The target is a DJ-1 family protein from Eubacteriales, possibly a single domain of it.

Target sequence: MIARMLFATGYEEVEALTVVDLLRRAGIDCRMVSVYDEDYAVGSHNITIKMDEKISEIGGDADAVILPGGMPGVTNLIASDKVKEIVTGQYNSGKLVAAVCAAPTALGSFGILKDKKATCYPGMEGQLNSREFLTDPVVTDGNVVTSRGMGTSIEFGLKIVELLKDKDTADDLAVKIVYR

The site spans the target's helical residues M71, P72, T75, N76, I78, A79 and D81, the stretch from Y121 to Q127, and a patch around T9, Y36 and V42 to N46. The binder is a 71-residue minibinder that starts without a reliable pose on the target.

Starting binder: MRFFAELSPEAKEYYRQFMREFVRRLKENPGISLEAMRELFREHAEEFAEKIPEEYARYFASEEFEEWYFQ

In silico complex, binder last:
Amino acid sequence: MIARMLFATGYEEVEALTVVDLLRRAGIDCRMVSVYDEDYAVGSHNITIKMDEKISEIGGDADAVILPGGMPGVTNLIASDKVKEIVTGQYNSGKLVAAVCAAPTALGSFGILKDKKATCYPGMEGQLNSREFLTDPVVTDGNVVTSRGMGTSIEFGLKIVELLKDKDTADDLAVKIVYR
Amino acid sequence: MRFFAELSPEAKEYYRQFMREFVRRLKENPGISLEAMRELFREHAEEFAEKIPEEYARYFASEEFEEWYFQ
């Protein structure tokens, strides 16, 4: 089982690594993909992380594609034609697409949310282009999962674990990390 | 900061235009550093504010907008 998180310069470090860490604890092969084909990605708060894959070298489908928030990170995701291709292809195949904080607006810009309920970072709902905007910490609609920000990242990651594995795995993980 | 939650429909439309144009500028400058992105954002914000009505321009030229975007 493979998940991919797409990293562009200016991503939100805590949102990204929280989800990567949770998925790996659950036994999911969560790969950190450089959007710029670089060995490292610099986050919005100047934390630099080594990547696992380069976007041009991806060889195969994923069970989930995940977009972290952060500015300018999300703007850079929107600006990448390769990101749009991967995310749109993932969505159209009926496989999981997930985005947190500002990143749901990237899904909106790709036309993915027009028939979906979704959430995003407070105040960005005007760029969401969803069928319905909700303020729940995590919103699941079909194969799309959206969440609000850094403070909801654990709940967001646990929902992804639940959808990829099962609820018992997600609940056990929540206890193990002392989330409740 | 509740910058966008308090914007009128007209101001929100200017924000969408601002972002579309900024995306275009980032496409023209792939792989620039975080520091260069801050400078590009500031330059873009100043140029954008010069071409829209003054009552909306102050939102985009403000330090508060830049701080909100990069928080």
């Amino acid at each position: 089982m493979i998940a991919r998180m797409l990293f562009a310069t200016g991503y939100e470090e805590v949102e990204a690594l929280t989800v990567v860490d949770l998925l790996r604890r659950a036994g999911i092969d969560c790969r950190m993909v450089s959007v710029y084909d670089e060995d490292y990605a610099v986050g919005s708060h100047n934390i630099t992380i080594k990547m696992d894959e380069k976007i041009s070298e991806i060889g195969g489908d994923a069970d989930a594609v995940i977009l972290p928030g952060g500015m300018p990170g999300v703007t850079n995701l929107i600006a990448s034609d390769k990101v749009k291709e991967i995310v749109t292809g993932q969505y159209n195949s009926g496989k999981l697409v997930a985005a947190v904080c500002a990143a749901p607006t990237a899904l909106g810009s790709f036309g993915i949310l027009k028939d979906k309920k979704a959430t995003c970072y407070p105040g960005m709902e005007g760029q969401l282009n969803s069928r319905e905007f909700l303020t729940d910490p995590v919103v699941t609609d079909g194969n799309v999962v959206t969440s609000r920000g850094m403070g909801t990242s654990i709940e967001f990651g646990l929902k992804i674990v639940e959808l990829l594995k099962d609820k018992d795995t997600a609940d056990d993980l929540a206890v193990k990390i002392v989330y409740r | 900061m509740r910058f966008f939650a308090e914007l009128s429909p007209e101001a929100k439309e200017y924000y969408r235009q601002f972002m579309r144009e900024f995306v275009r500028r980032l496409k023209e400058n792939p792989g620039i550093s975080l520091e260069a992105m801050r400078e590009l954002f500031r330059e873009h914000a100043e140029e954008f504010a010069e071409k829209i009505p003054e009552e909306y321009a102050r939102y985009f030229a403000s330090e508060e907008f830049e701080e909100w975007y990069f928080q």

All structures and binding outcomes here are computed by a model, and none has been measured in an experiment. Replacements are always in the binder, and each variant is built on and compared with the current lead, the best design so far.

## Variant 1

What does F4→L + L34→P do? These residues sit in helices 1 and 3 and have no defined contacts.

Result: Binding is predicted to weaken, and the binder remains unplaced. Proline can disrupt a helix, but neither replacement is tested alone.

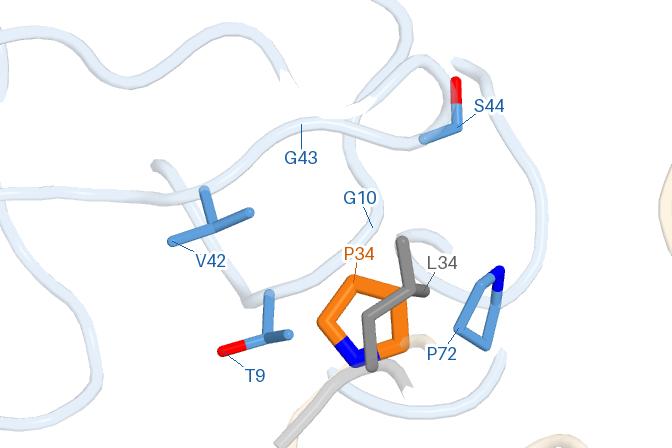
Binder L34→P with target T9, G10, V42, G43, S44 and P72; in close-ups the old side chain is gray, the new one orange and target residues blue. Throughout, dashed lines are the polar contacts of just the one model drawn; the description keeps to bonds found in a majority of the models.

## Variant 2

Again from the unplaced starting design, how does M19→L + Y69→W, in helices 2 and 5, fare?

Result: The pair is predicted to strengthen binding greatly and becomes the current lead. A pose emerges, with L19 against target Q127 and W69 on target M71, P72 and T75. The broad indole ring plausibly suits that largely nonpolar patch, though the credit belongs to the pair.

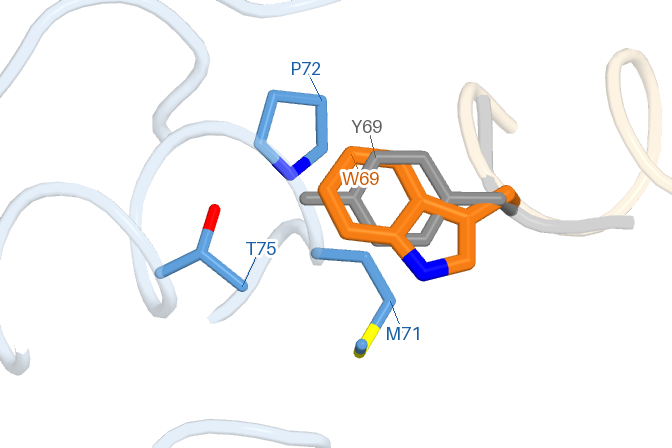
Binder Y69→W with target M71, P72 and T75.

## Variant 3

The binder's last residue, Q71, hydrogen-bonds to target H45 through a backbone contact. What follows from Q71→N?

Result: Predicted binding weakens sharply, and the pose becomes uncertain. Asparagine keeps the amide with less reach, but a backbone bond does not readily explain such sensitivity.

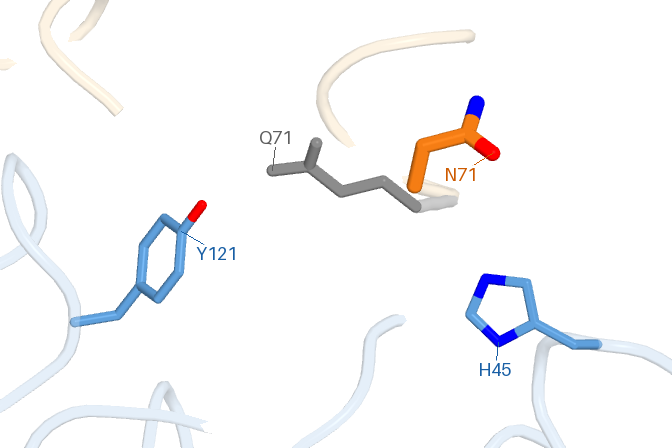
Binder Q71→N with target H45 and Y121.

## Variant 4

In helix 1, F4 rests on target G123. How does F4→V compare?

Result: It is predicted to weaken binding greatly, leaving no dependable pose. Valine may cover the glycine less well in this particular design, though one contact hardly accounts for so large a loss.

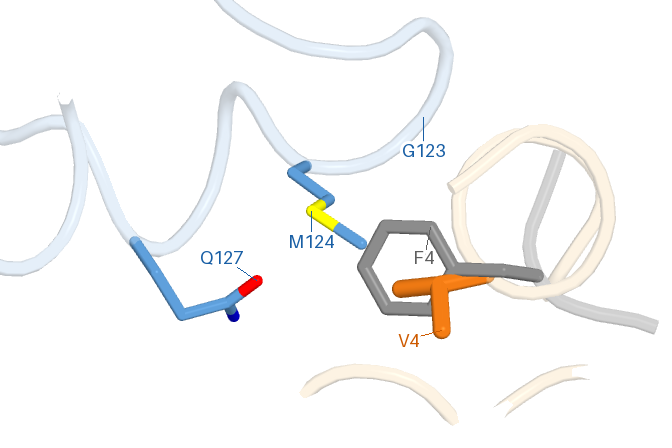
Binder F4→V, laid onto the earlier design's pose, with target G123, M124 and Q127.

## Variant 5

L26, in helix 2, lies against target T75. What is the effect of L26→Q?

Result: The model predicts weaker binding. Q26 still touches target T75 and hydrogen-bonds to it and N76, while binder V23 also reaches T75. However, the binder loses its contacts with target G123, A79 and Y36. The new bonds may not repay the cost of burying an amide and shifting the fit.

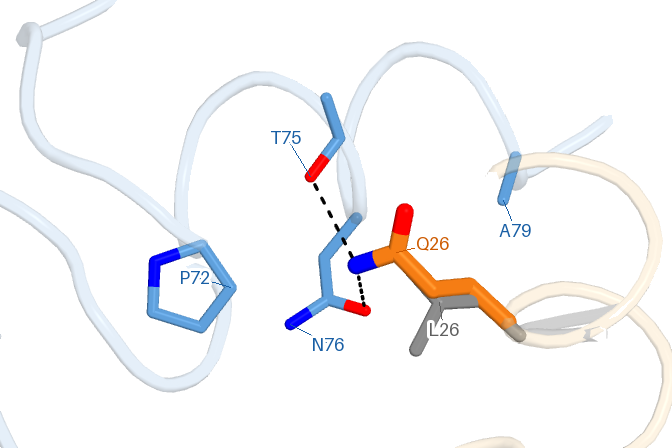
Binder L26→Q with target P72, T75, N76 and A79.

## Variant 6

Also in helix 2, F22 grazes target T75, and V23 sits on target I78 and A79. What about F22→M + V23→L?

Result: Binding is expected to weaken severely, with no clear placement. Losing the ring or crowding position 23 could be responsible.

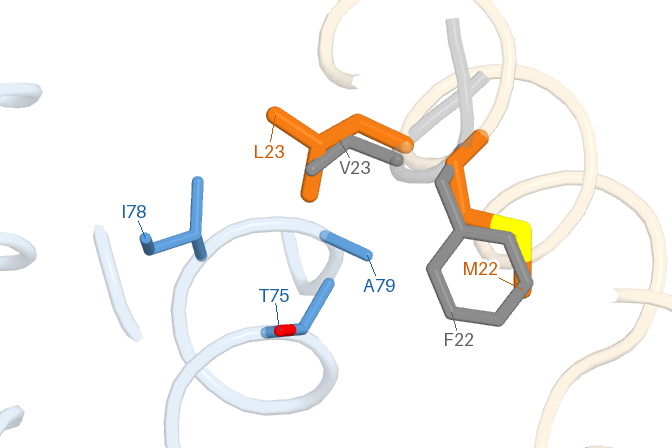
Binder F22→M and V23→L with target T75, I78 and A79.

## Variant 7

Binder F4 touches target G123, Y15 in helix 2 touches target Q127, and L34 touches target T9 and S44. How does F4→M + Y15→F + L34→M fare?

Result: This trio is predicted to strengthen binding and becomes the current lead. Both methionines keep the old contacts, and F15 adds target M124, perhaps because a ring without a hydroxyl suits that nonpolar neighbor. Binder I32 moves its backbone hydrogen bond from target Y36 to T9, M37 trades target N76 for T9, and L26 gains target N76. No single replacement can be credited.

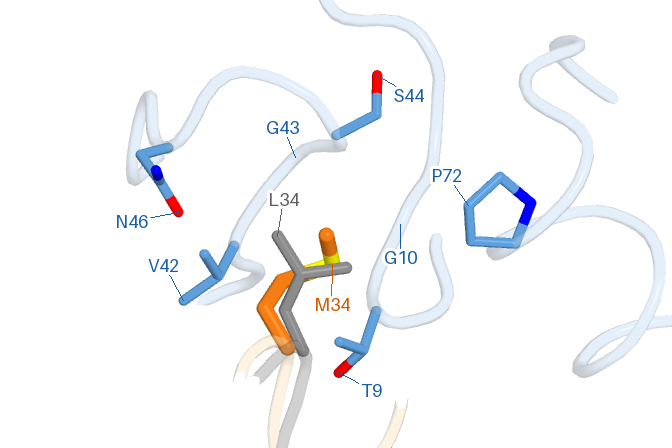
Binder L34→M with target T9, G10, V42, G43, S44, N46 and P72.

## Variant 8

Loop residue I32 now makes that backbone bond to target T9. What does I32→M do?

Result: A large drop in binding is predicted. M32 only brushes target T9. Although binder M34 gains target P72, W68 loses target M71 and W69 loses P72. Branched isoleucine may hold the loop in a shape that supports the wider interface.

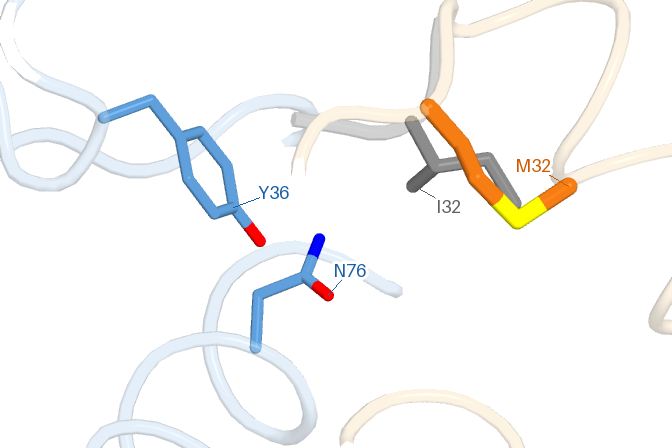
Binder I32→M with target Y36 and N76.

## Variant 9

Binder F15 lies across target M124 and Q127. What happens with F15→S?

Result: The replacement is predicted to weaken binding greatly. Serine scarcely reaches target Q127 and misses M124. The tryptophan contacts shift as in variant 8, and binder L26 leaves target N76. A small polar side chain probably cannot fill the ring's space.

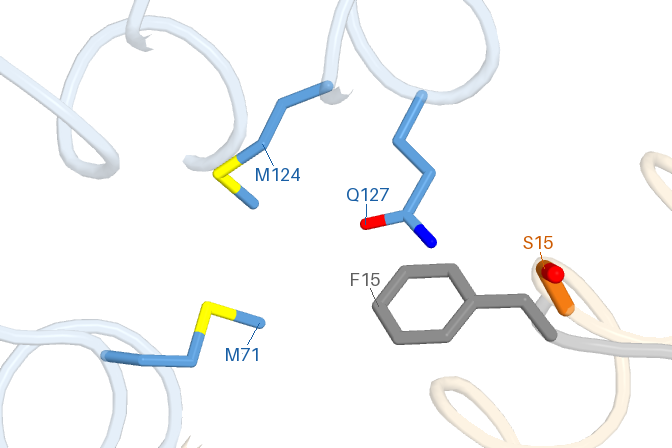
Binder F15→S with target M71, M124 and Q127.

## Variant 10

Along helix 2, F15 meets target M124 and Q127, L26 meets target T75 and N76, and K27 meets target A79. How does F15→W + L26→I + K27→Q compare?

Result: Binding is predicted to weaken. W15 adds target M71, I26 trades target T75 for A79, and Q27 stays on A79. Binder M34 gains target G10 and P72, but I32 and M37 lose target T9, and W69 loses T75. The altered shapes may displace the binder, and removing lysine's charge near target D81 could also matter.

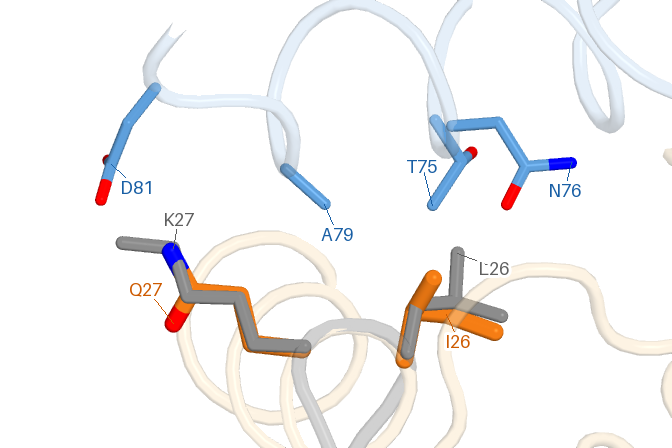
Binder L26→I and K27→Q with target T75, N76, A79 and D81.

## Variant 11

F15 contacts target M124 and Q127, while the binder's loop residue I52 has no lasting target contact. What follows from F15→Y + I52→Y?

Result: Predicted binding falls steeply, and the model no longer settles on a pose. An earlier lead docked with Y15, so the bulkier residue at 52 may contribute, perhaps by disturbing the binder's fold.

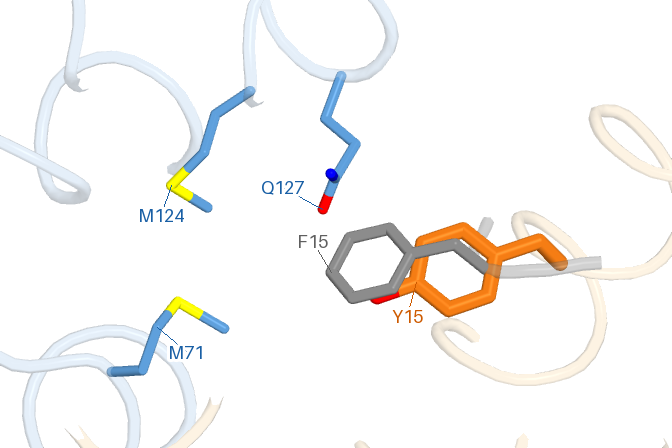
Binder F15→Y with target M71, M124 and Q127.

## Variant 12

M37 in helix 3 touches target T9 and P72, and W68 in helix 5 touches target M71, Y121 and M124. What does M37→F + W68→Y do?

Result: The pair is predicted to weaken binding greatly, and the pose is lost. A rigid ring may crowd position 37, or tyrosine may cover too little at 68.

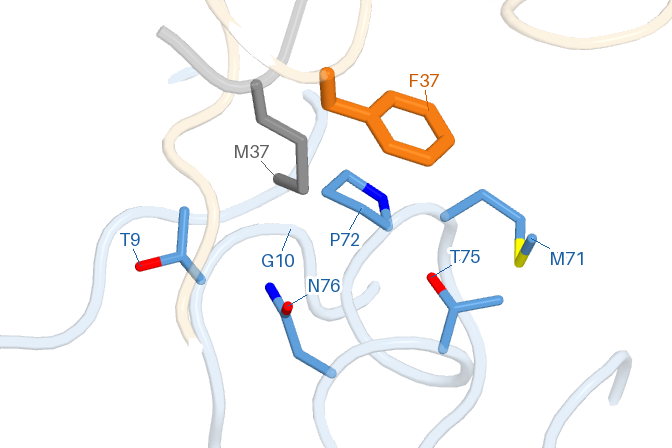
Binder M37→F with target T9, G10, M71, P72, T75 and N76.

## Variant 13

Binder M37 still bridges target T9 and P72. How does M37→L fare?

Result: It is predicted to strengthen binding and becomes the current lead. L37 keeps target P72 but gives up T9, so added contact is not the explanation. Leucine's more compact, less flexible side chain may fit the proline better.

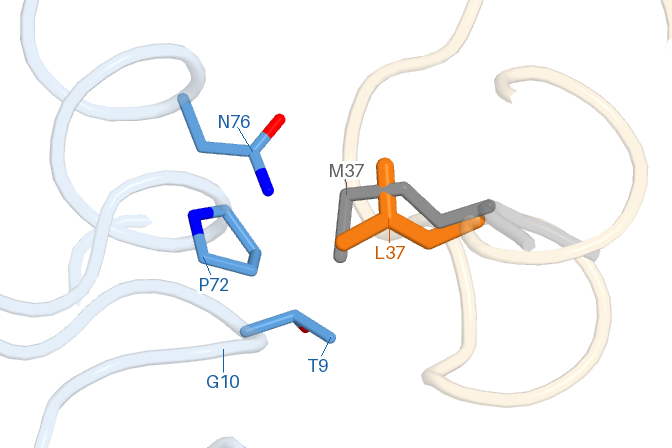
Binder M37→L with target T9, G10, P72 and N76.

## Variant 14

Binder M4 rests on target G123. What is the effect of M4→V?

Result: Predicted binding is essentially unchanged, and the current lead stays. V4 still contacts target G123. Valine fared badly in variant 4, so the replacements adopted since may have made this position less critical.

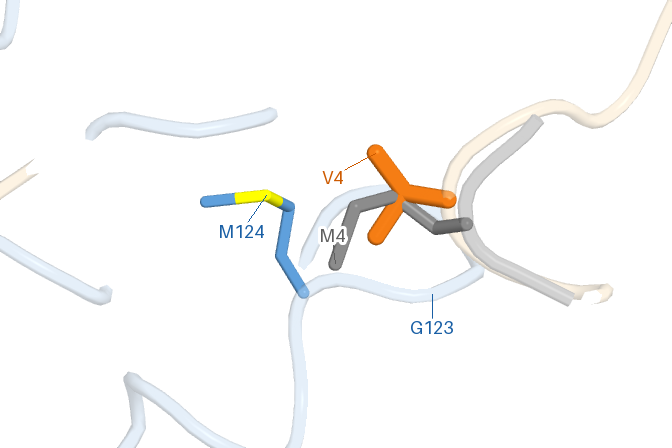
Binder M4→V with target G123 and M124.

## Variant 15

R16, in helix 2, lightly touches target G126 and Q127. What about R16→F?

Result: The model expects binding to weaken. F16 merely skims target Q127. This rim position probably favors a water-compatible side chain over a ring with little to bury against.

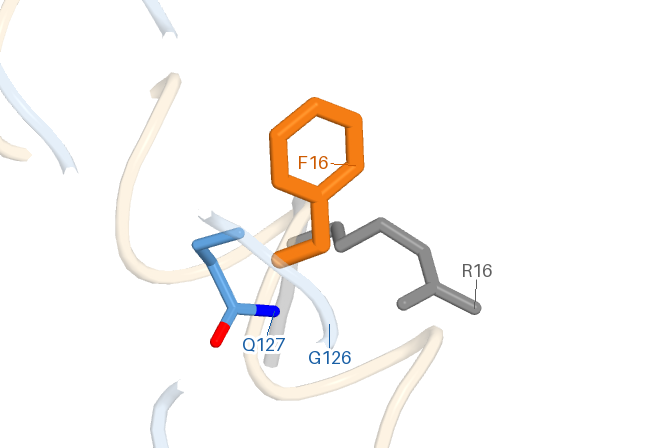
Binder R16→F with target G126 and Q127.

## What the target wants

The best design is variant 13, carrying F4→M + Y15→F + M19→L + L34→M + M37→L + Y69→W. It has a confident modelled interface and is predicted to bind far more strongly than the start.

Final binder: MRFMAELSPEAKEYFRQFLREFVRRLKENPGISMEALRELFREHAEEFAEKIPEEYARYFASEEFEEWWFQ

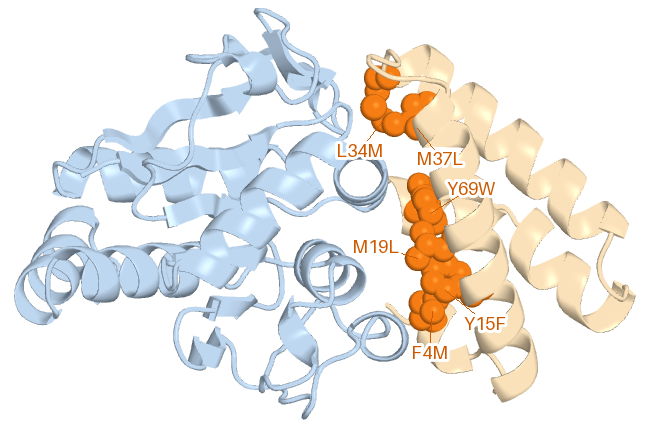
The final complex, with the target pale blue, the binder pale orange and side chains that differ from the start as orange spheres.

The predictions favor broad nonpolar cover of target M71, P72, T75 and M124, supplied by binder W68, W69 and F70, with leucine at 37 against P72. Along helix 2, they favor F15 and L19 at the target's M124 and Q127 patch, and hydrophobic F22, V23 and L26 along target T75 to A79. Binder M34 covers target T9 and S44, while position 4 accepts methionine or valine in the final setting.

Polar contacts complete the modelled interface: binder K27 forms a salt bridge with target D81, I32 a backbone hydrogen bond with target T9, and Q71 a hydrogen bond with target Y121.

The predictions argue against serine at binder position 15, a ring at 16, glutamine at 26, methionine at 32 and asparagine at 71. Grouped replacements also suggest caution at 22, 23, 52 and 68, and with a ring at 37, although their individual effects remain unresolved.